The problem at this site is to cover a largely greasy helical surface, made of aliphatic and aromatic side chains with a few polar groups among them, without burying a charge or leaving a gap. The target is a toprim domain-containing protein from Pseudomonas, possibly a single domain of it, and the binder is a 64-residue miniprotein that meets it with two helices and the loop between them. All structures and binding outcomes here are computed, not measured.

Target sequence: YSPTIVLTHVAANEGDKAGIRKGMTYKGDGWEPTGQTYEKNDRVYIVEGIFHAIALWLAGYKVIASISANNFPWRILEENKGKLITWIIALDDDPAAHAVIPKYLAGIRKRGEIGWVA

Starting binder: MKKINKKEYLKLEKEFQEKMKVFAKFAKKGLSNLSEKELDELEDLIEELTEMRDIMINYRKENQ

Computed backbone of the complex, before any changes:
């Protein structure tokens, strides 16, 4: 797969931060690398920034970018329940992220899923 | 997929890390601050890094 399509999509999303792109919603969703799958026992990192997500993906990790500290990819988690996936919260080290991390961790666990903080 | 030996893998990993430093420069600048020329350069860089990533992942999988 050509990463050019992925980057063009990412660049368009960054430029349209105030809007929702066709086929993607801001709330409960996130940016995913093209072709990423979710398998039993996977470890999936949740980061805020798109460049951080691309870097992790290039290093061989499974990753989702939330785009905002006030958003978590609940849709993707819900679609993949029961696979024993470990959802690893690795948001930015700032006050906005620190304020929401306990909420997201509790939300993962309330859904009966495995959550960790990086 | 291109198969490589351990010597080639170590060289590739070193080259990958050097190119990741260039990626980090783009990341620090931010997408909204990149010119169209810089976006083209970044897309080419990501494509190259993806190819290197795939080769390295395959090596690690085959040499577990």
């Amino acid at each position: 797969y050509s990463p050019t399509i992925v980057l063009t999509h990412v660049a368009a999303n960054e430029g349209d931060k105030a809007g929702i792109r066709k086929g993607m919603t801001y709330k409960g969703d996130g940016w995913e690398p093209t072709g990423q799958t979710y398998e039993k026992n996977d470890r999936v990192y949740i980061v805020e920034g798109i460049f951080h997500a691309i870097a992790l993906w290039l290093a061989g990790y499974k990753v989702i970018a939330s785009i905002s500290a006030n958003n978590f990819p609940w849709r993707i988690l819900e679609e993949n329940k029961g696979k024993l996936i470990t959802w690893i919260i690795a948001l930015d080290d700032d006050p906005a992220a620190h304020a929401v991390i306990p909420k997201y961790l509790a939300g993962i666990r309330k859904r009966g899923e495995i959550g960790w903080v990086a | 997929m291109k198969k490589i030996n351990k010597k080639e893998y170590l060289k590739l990993e070193k080259e990958f890390q050097e190119k990741m430093k260039v990626f980090a420069k783009f990341a620090k600048k931010g997408l909204s601050n990149l010119s169209e020329k810089e976006l083209d350069e970044l897309e080419d860089l990501i494509e190259e890094l993806t190819e290197m990533r795939d080769i390295m992942i395959n090596y690690r999988k085959e040499n577990q």

The first step changes binder leucine 39 to alanine, glutamate 43 to proline and threonine 50 to methionine. On the target, Leu39 grazes Leu7, Glu43 rests against Leu7 and hydrogen-bonds to Thr8, and Thr50 lies on Trp57. The variant is predicted to underperform the working design, and no reliable pose emerges. Proline may disrupt the second helix, though its effect cannot be separated from the others.

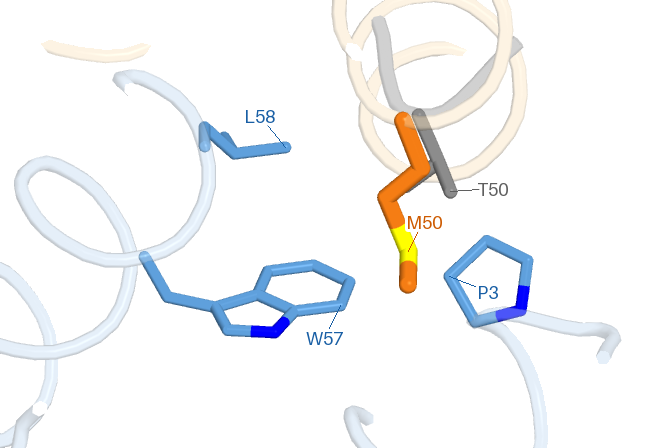
Threonine 50 to methionine, overlaid on the earlier pose near Pro3, Trp57 and Leu58, with the old side chain gray, the new one orange and target residues blue. Throughout, dashed lines are the polar contacts of just the one model drawn; the text goes by what most predictions agree on, which may be fewer bonds.

Next come leucine 34 to methionine, leucine 39 to glutamate and isoleucine 46 to leucine. Leu34 has no steady contact, Leu39 brushes target Leu7, and Ile46 brushes Leu7 and Leu58. This variant is expected to roughly equal the working design and is not kept. Met34 grazes target Phe51, Glu39 grazes Leu7 and Leu46 packs against Pro3. These positions seem peripheral enough here to tolerate the changes.

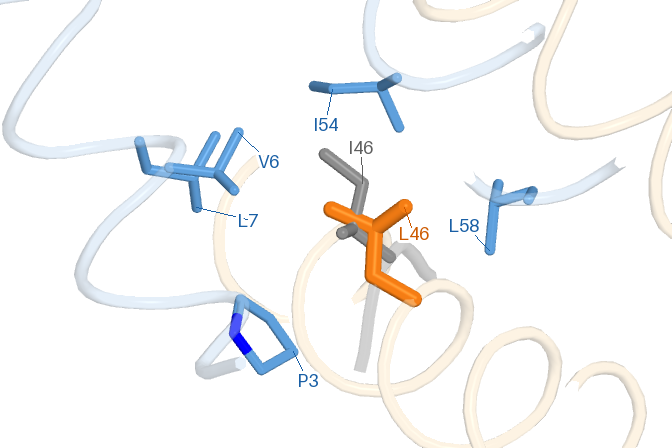
Isoleucine 46 to leucine, with target Pro3, Leu7, Ile54 and Leu58.

The following step tries leucine 31 to isoleucine, glutamate 43 to leucine and arginine 60 to methionine. Leu31, in the loop, covers target Val10, Ala11 and Phe51, Glu43 meets Leu7 and Thr8, and Arg60 has no steady partner. The set is predicted to lower affinity, and its placement is uncertain. Losing the hydrogen bond from Glu43 is one possible cause.

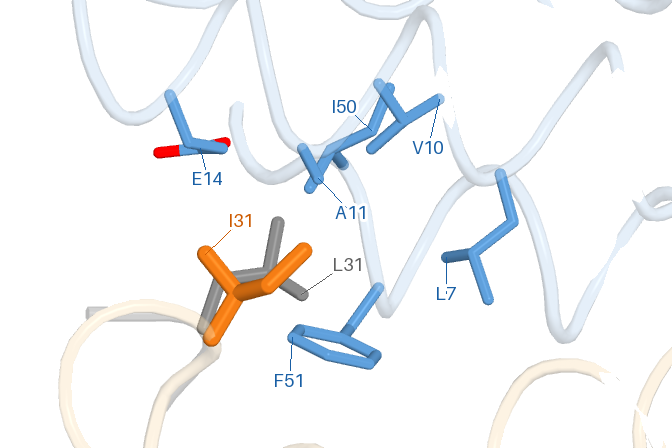
Leucine 31 to isoleucine, overlaid on the earlier pose near target Val10, Ala11 and Phe51.

Leucine 49 to aspartate is a single replacement of a side chain lying against target Leu58. Taken on its own, it appears to disfavor binding in the prediction, which settles on no dependable pose. Aspartate probably removes nonpolar cover from Leu58 and puts a charge where shedding water is costly.

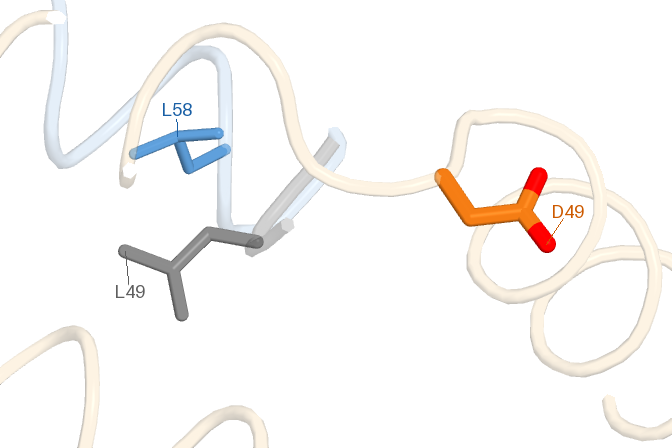
Leucine 49 to aspartate, overlaid on the earlier pose beside target Leu58.

Another step combines leucine 42 to tryptophan, isoleucine 46 to leucine and leucine 49 to glycine. Leu42 packs against target Leu7 and Phe51, Ile46 skims Leu7 and Leu58, and Leu49 covers Leu58. Modelled binding is reduced, with no trustworthy pose. Tryptophan may be too bulky, while glycine would both uncover Leu58 and loosen the helix.

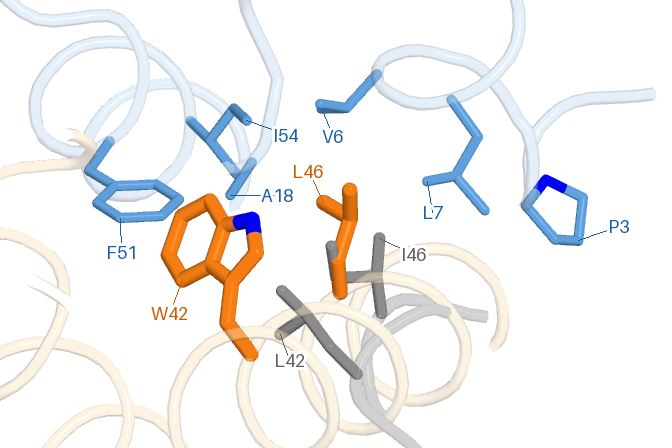
Isoleucine 46 to leucine and leucine 42 to tryptophan, with target Pro3, Leu7, Phe51 and Ile54.

Phenylalanine 23 to tyrosine comes with glutamate 43 to asparagine and leucine 49 to lysine. Phe23, on the first helix, sits against target Phe51, Ile54 and Ala55, Glu43 against Leu7 and Thr8, and Leu49 against Leu58. I read the prediction as a loss for binding. The complex is poorly defined, but a new hydroxyl and a charged amine both seem ill suited to these nonpolar neighbors.

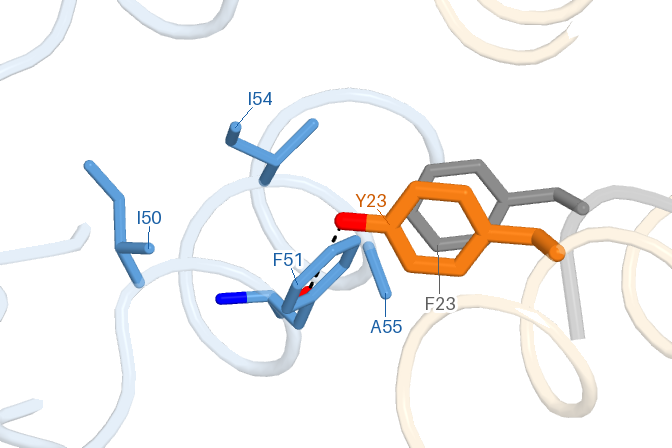
Phenylalanine 23 to tyrosine, with target Ile50, Phe51, Ile54 and Ala55.

The next replacements are leucine 31 to valine, leucine 49 to histidine and arginine 53 to phenylalanine. Leu31 covers target Val10, Ala11 and Phe51, and Leu49 covers Leu58. Arg53 lies along Trp57 and Leu58 and hydrogen-bonds to the Trp57 backbone. This binder is predicted to do far worse than the working design and cannot be placed with confidence. Phenylalanine cannot supply that hydrogen bond, and the other replacements may weaken packing.

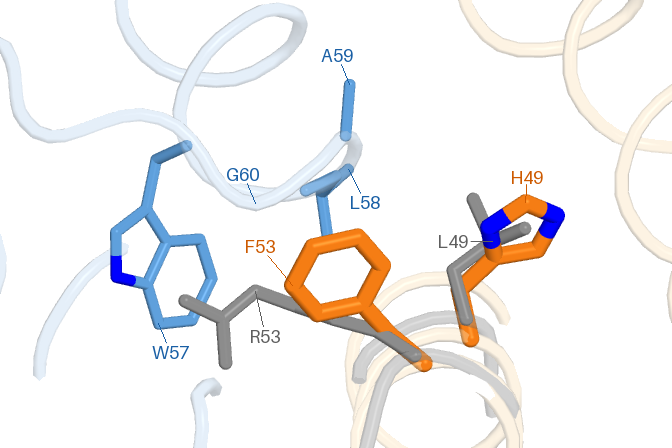
Arginine 53 to phenylalanine and leucine 49 to histidine, overlaid on the earlier pose near target Trp57 and Leu58.

Alanine 27 to proline is tried with isoleucine 46 to leucine and isoleucine 57 to serine. Ala27 packs against target Phe51, while Ile46 just reaches Leu7 and Leu58, and Ile57 just reaches Gly60. The variant is expected to fall short of the working design, with no clear pose. Proline in the first helix is a plausible culprit, particularly as Leu46 is tolerated in the second step.

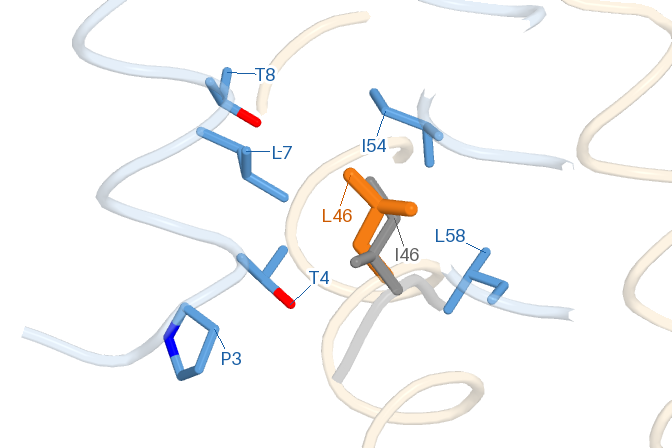
Isoleucine 46 to leucine, with target Pro3, Leu7, Ile54 and Leu58.

A further step makes alanine 27 to glutamine, glycine 30 to alanine and glutamate 47 to alanine. Ala27 rests on target Phe51, Gly30 grazes it, and Glu47 lies against Pro3. The set is predicted to preserve affinity and is not adopted. In a shifted pose, Gln27 and Ala30 still meet Phe51, while Ala47 loses Pro3. Binder Leu31 gains target Met24, and binder Glu36 forms a salt bridge and a backbone hydrogen bond with target Arg21, so gains may offset the loss.

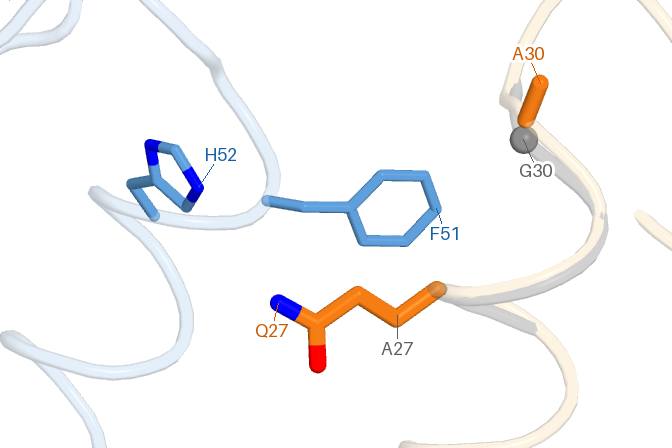
Alanine 27 to glutamine and glycine 30 to alanine near target Phe51 and His52, with the old binder overlaid on the new pose.

Then come leucine 39 to isoleucine, isoleucine 46 to serine and glutamate 47 to glutamine. Leu39 skims target Leu7, Ile46 skims Leu7 and Leu58, and Glu47 meets Pro3. Together they appear to disfavor binding in the model, and the pose is unresolved. Small, polar serine may leave a gap where leucine is acceptable.

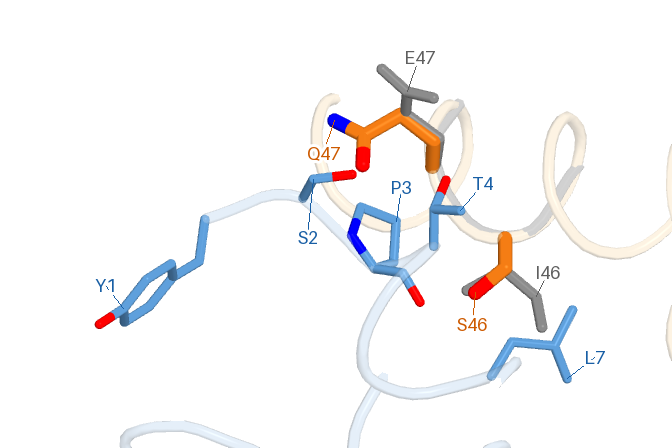
Isoleucine 46 to serine and glutamate 47 to glutamine, overlaid on the earlier pose near target Pro3, Thr4 and Leu7.

Isoleucine 57 to leucine alone alters a side chain that only grazes target Gly60. Predicted binding improves, and this becomes the working design. The pose shifts and Leu57 packs against Gly60. Leucine branches farther from the backbone and favors helices, which may help this end of the binder settle.

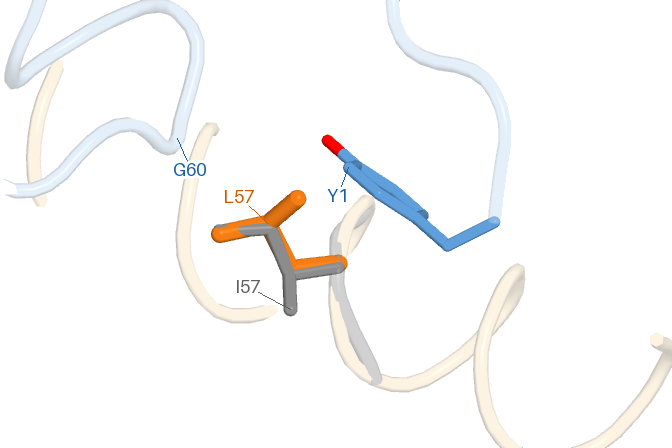
Isoleucine 57 to leucine near target Tyr1 and Gly60, with the old binder overlaid on the new pose.

On that design, the next step makes glutamate 36 to serine, aspartate 40 to asparagine and methionine 56 to lysine. Asp40 now has a salt bridge with target Arg21, while the others have no steady contact. I read this prediction as a gain for binding, and all three are carried forward. None of the new side chains holds a steady contact, but the pose moves and binder Leu39 packs against target Ala11. The salt bridge seems dispensable, and the contacts do little to explain the gain.

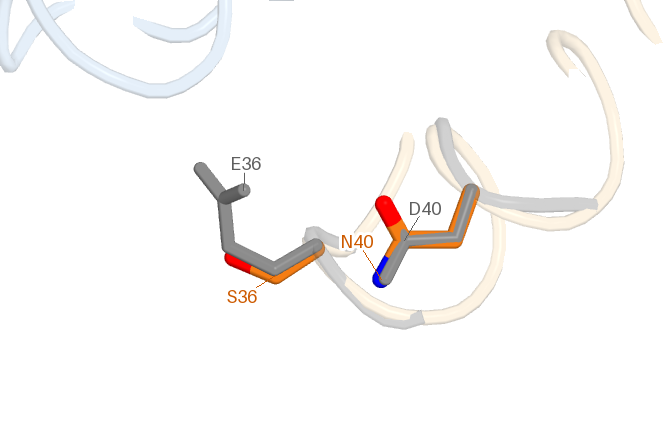
Glutamate 36 to serine and aspartate 40 to asparagine, with the old binder overlaid on the new pose and no target residue close enough to draw.

Phenylalanine 23 to methionine is combined with leucine 31 to isoleucine and leucine 34 to methionine. Phe23 covers target Phe51, Ile54 and Ala55, Leu31 now meets Leu7, Ile20 and Phe51, and Leu34 has no steady partner. This binder is predicted to outperform the working design and takes its place. Met23 keeps Phe51 and Ile54, Ile31 lies against Leu7, Val10, Ile50 and Phe51, and Met34 stays free.

As the pose shifts, binder Phe26, Leu39 and Ile46 gain target Phe51, Leu7 and Ile54, respectively, while binder Phe16 and Leu57 lose Leu58 and Gly60. Packing seems to consolidate around Phe51, though no replacement can be credited alone. Ile31 also belongs to the unfavorable third step, so its companions or the pose probably matter.

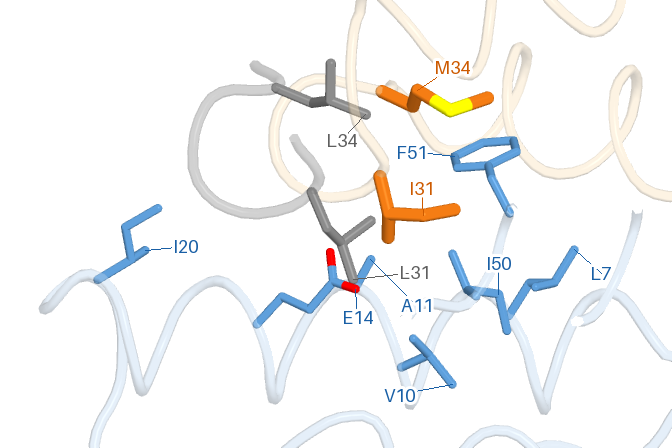
Leucine 31 to isoleucine and leucine 34 to methionine, with target Leu7, Val10, Ile50 and Phe51.

The next step is lysine 25 to glutamine, asparagine 40 to aspartate and glutamate 43 to aspartate. Lys25 has no steady contact, Asn40 grazes target Thr4, and Glu43 packs against Thr4 and Leu7. The variant is expected to fall far short of the working design. The pose shifts, Gln25 and Asp40 find no steady partner, and Asp43 only brushes target Ile5. Aspartate may be too short to pack while keeping its charge in water.

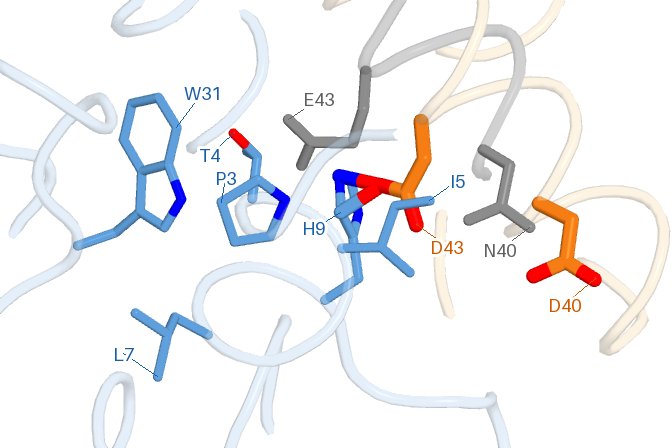
Glutamate 43 to aspartate and asparagine 40 to aspartate, with target Thr4, Ile5 and Leu7.

Isoleucine 31 to phenylalanine comes with leucine 39 to glutamate and leucine 42 to arginine. All three original side chains pack against target Leu7, with Ile31 and Leu42 also on Phe51, and Ile31 on Val10 and Ile50. The set is predicted to lower affinity sharply and yields no credible pose. A larger ring and two charges probably disrupt this nonpolar cluster, although Glu39 is tolerated earlier, when that position only grazes the target.

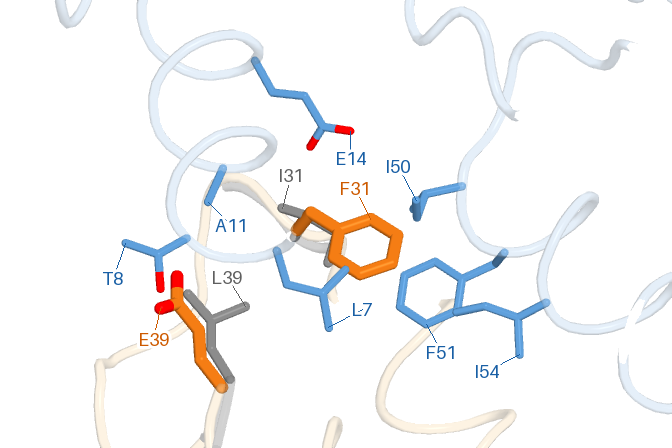
Isoleucine 31 to phenylalanine and leucine 39 to glutamate, overlaid on the earlier pose near target Leu7, Ile50 and Phe51.

Another step makes methionine 23 to leucine, alanine 27 to valine and leucine 57 to isoleucine. Met23 covers target Phe51 and Ile54, Ala27 rests on Phe51, and Leu57 grazes Gly60. In the model, these together strongly disfavor binding. Leu23 keeps only Ile54, Val27 still meets Phe51, and Ile57 has no steady contact. Binder Ser32 gains target Glu14, but binder Met20 loses Leu58. Branched side chains may seat the first helix less well, and the step also undoes the earlier replacement at 57.

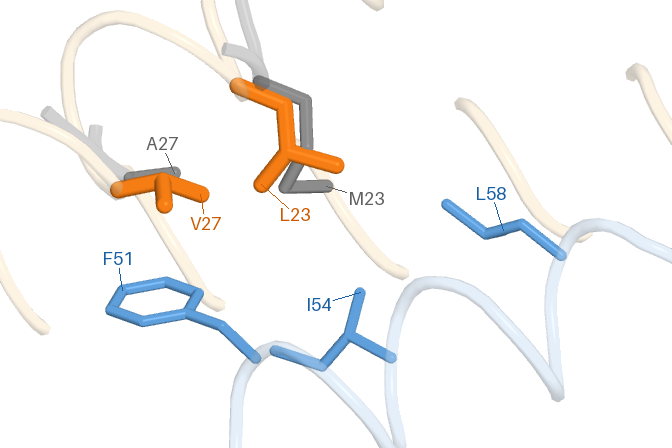
Methionine 23 to leucine and alanine 27 to valine, with target Phe51, Ile54 and Leu58.

The best design overall is the working design from the thirteenth step, carrying Met23, Ile31, Met34, Ser36, Asn40, Lys56 and Leu57. It is predicted to bind far better than the start, with a confidently modelled interface.

Final binder: MKKINKKEYLKLEKEFQEKMKVMAKFAKKGISNMSSKELNELEDLIEELTEMRDIKLNYRKENQ

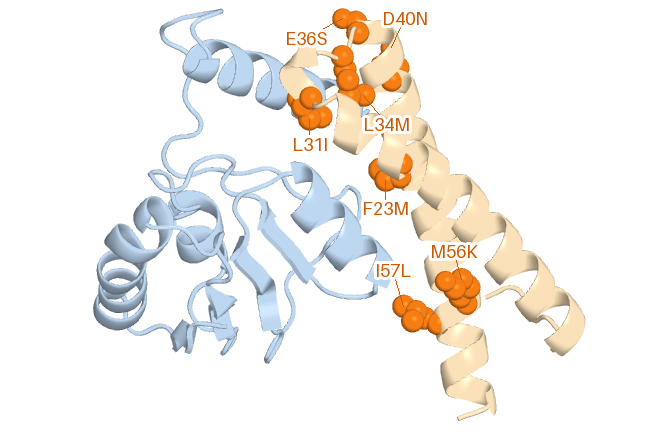
The final complex, with the target pale blue, the binder pale orange and side chains that differ from the start as orange spheres.

The predictions favor close nonpolar cover of target Leu7, Phe51 and Ile54, supplied by binder Met23, Phe26, Ala27, Ile31, Leu39, Leu42 and Ile46. Target Leu58 is covered by binder Met20 and Leu49, and a nonpolar side chain at 49 is preferred. The favored polar residues also pack: binder Glu43 lies along target Thr4 and Leu7, while binder Thr50 and Arg53 rest on and hydrogen-bond to target Trp57. Leucine is favored over isoleucine at binder position 57, although its contact ends up slight.

The predictions disfavor aspartate at binder position 49. With less certainty, since these changes come in groups, they also argue against helix prolines, large rings at 31 or 42, charge at 42, a shorter side chain at 43 and loss of Arg53.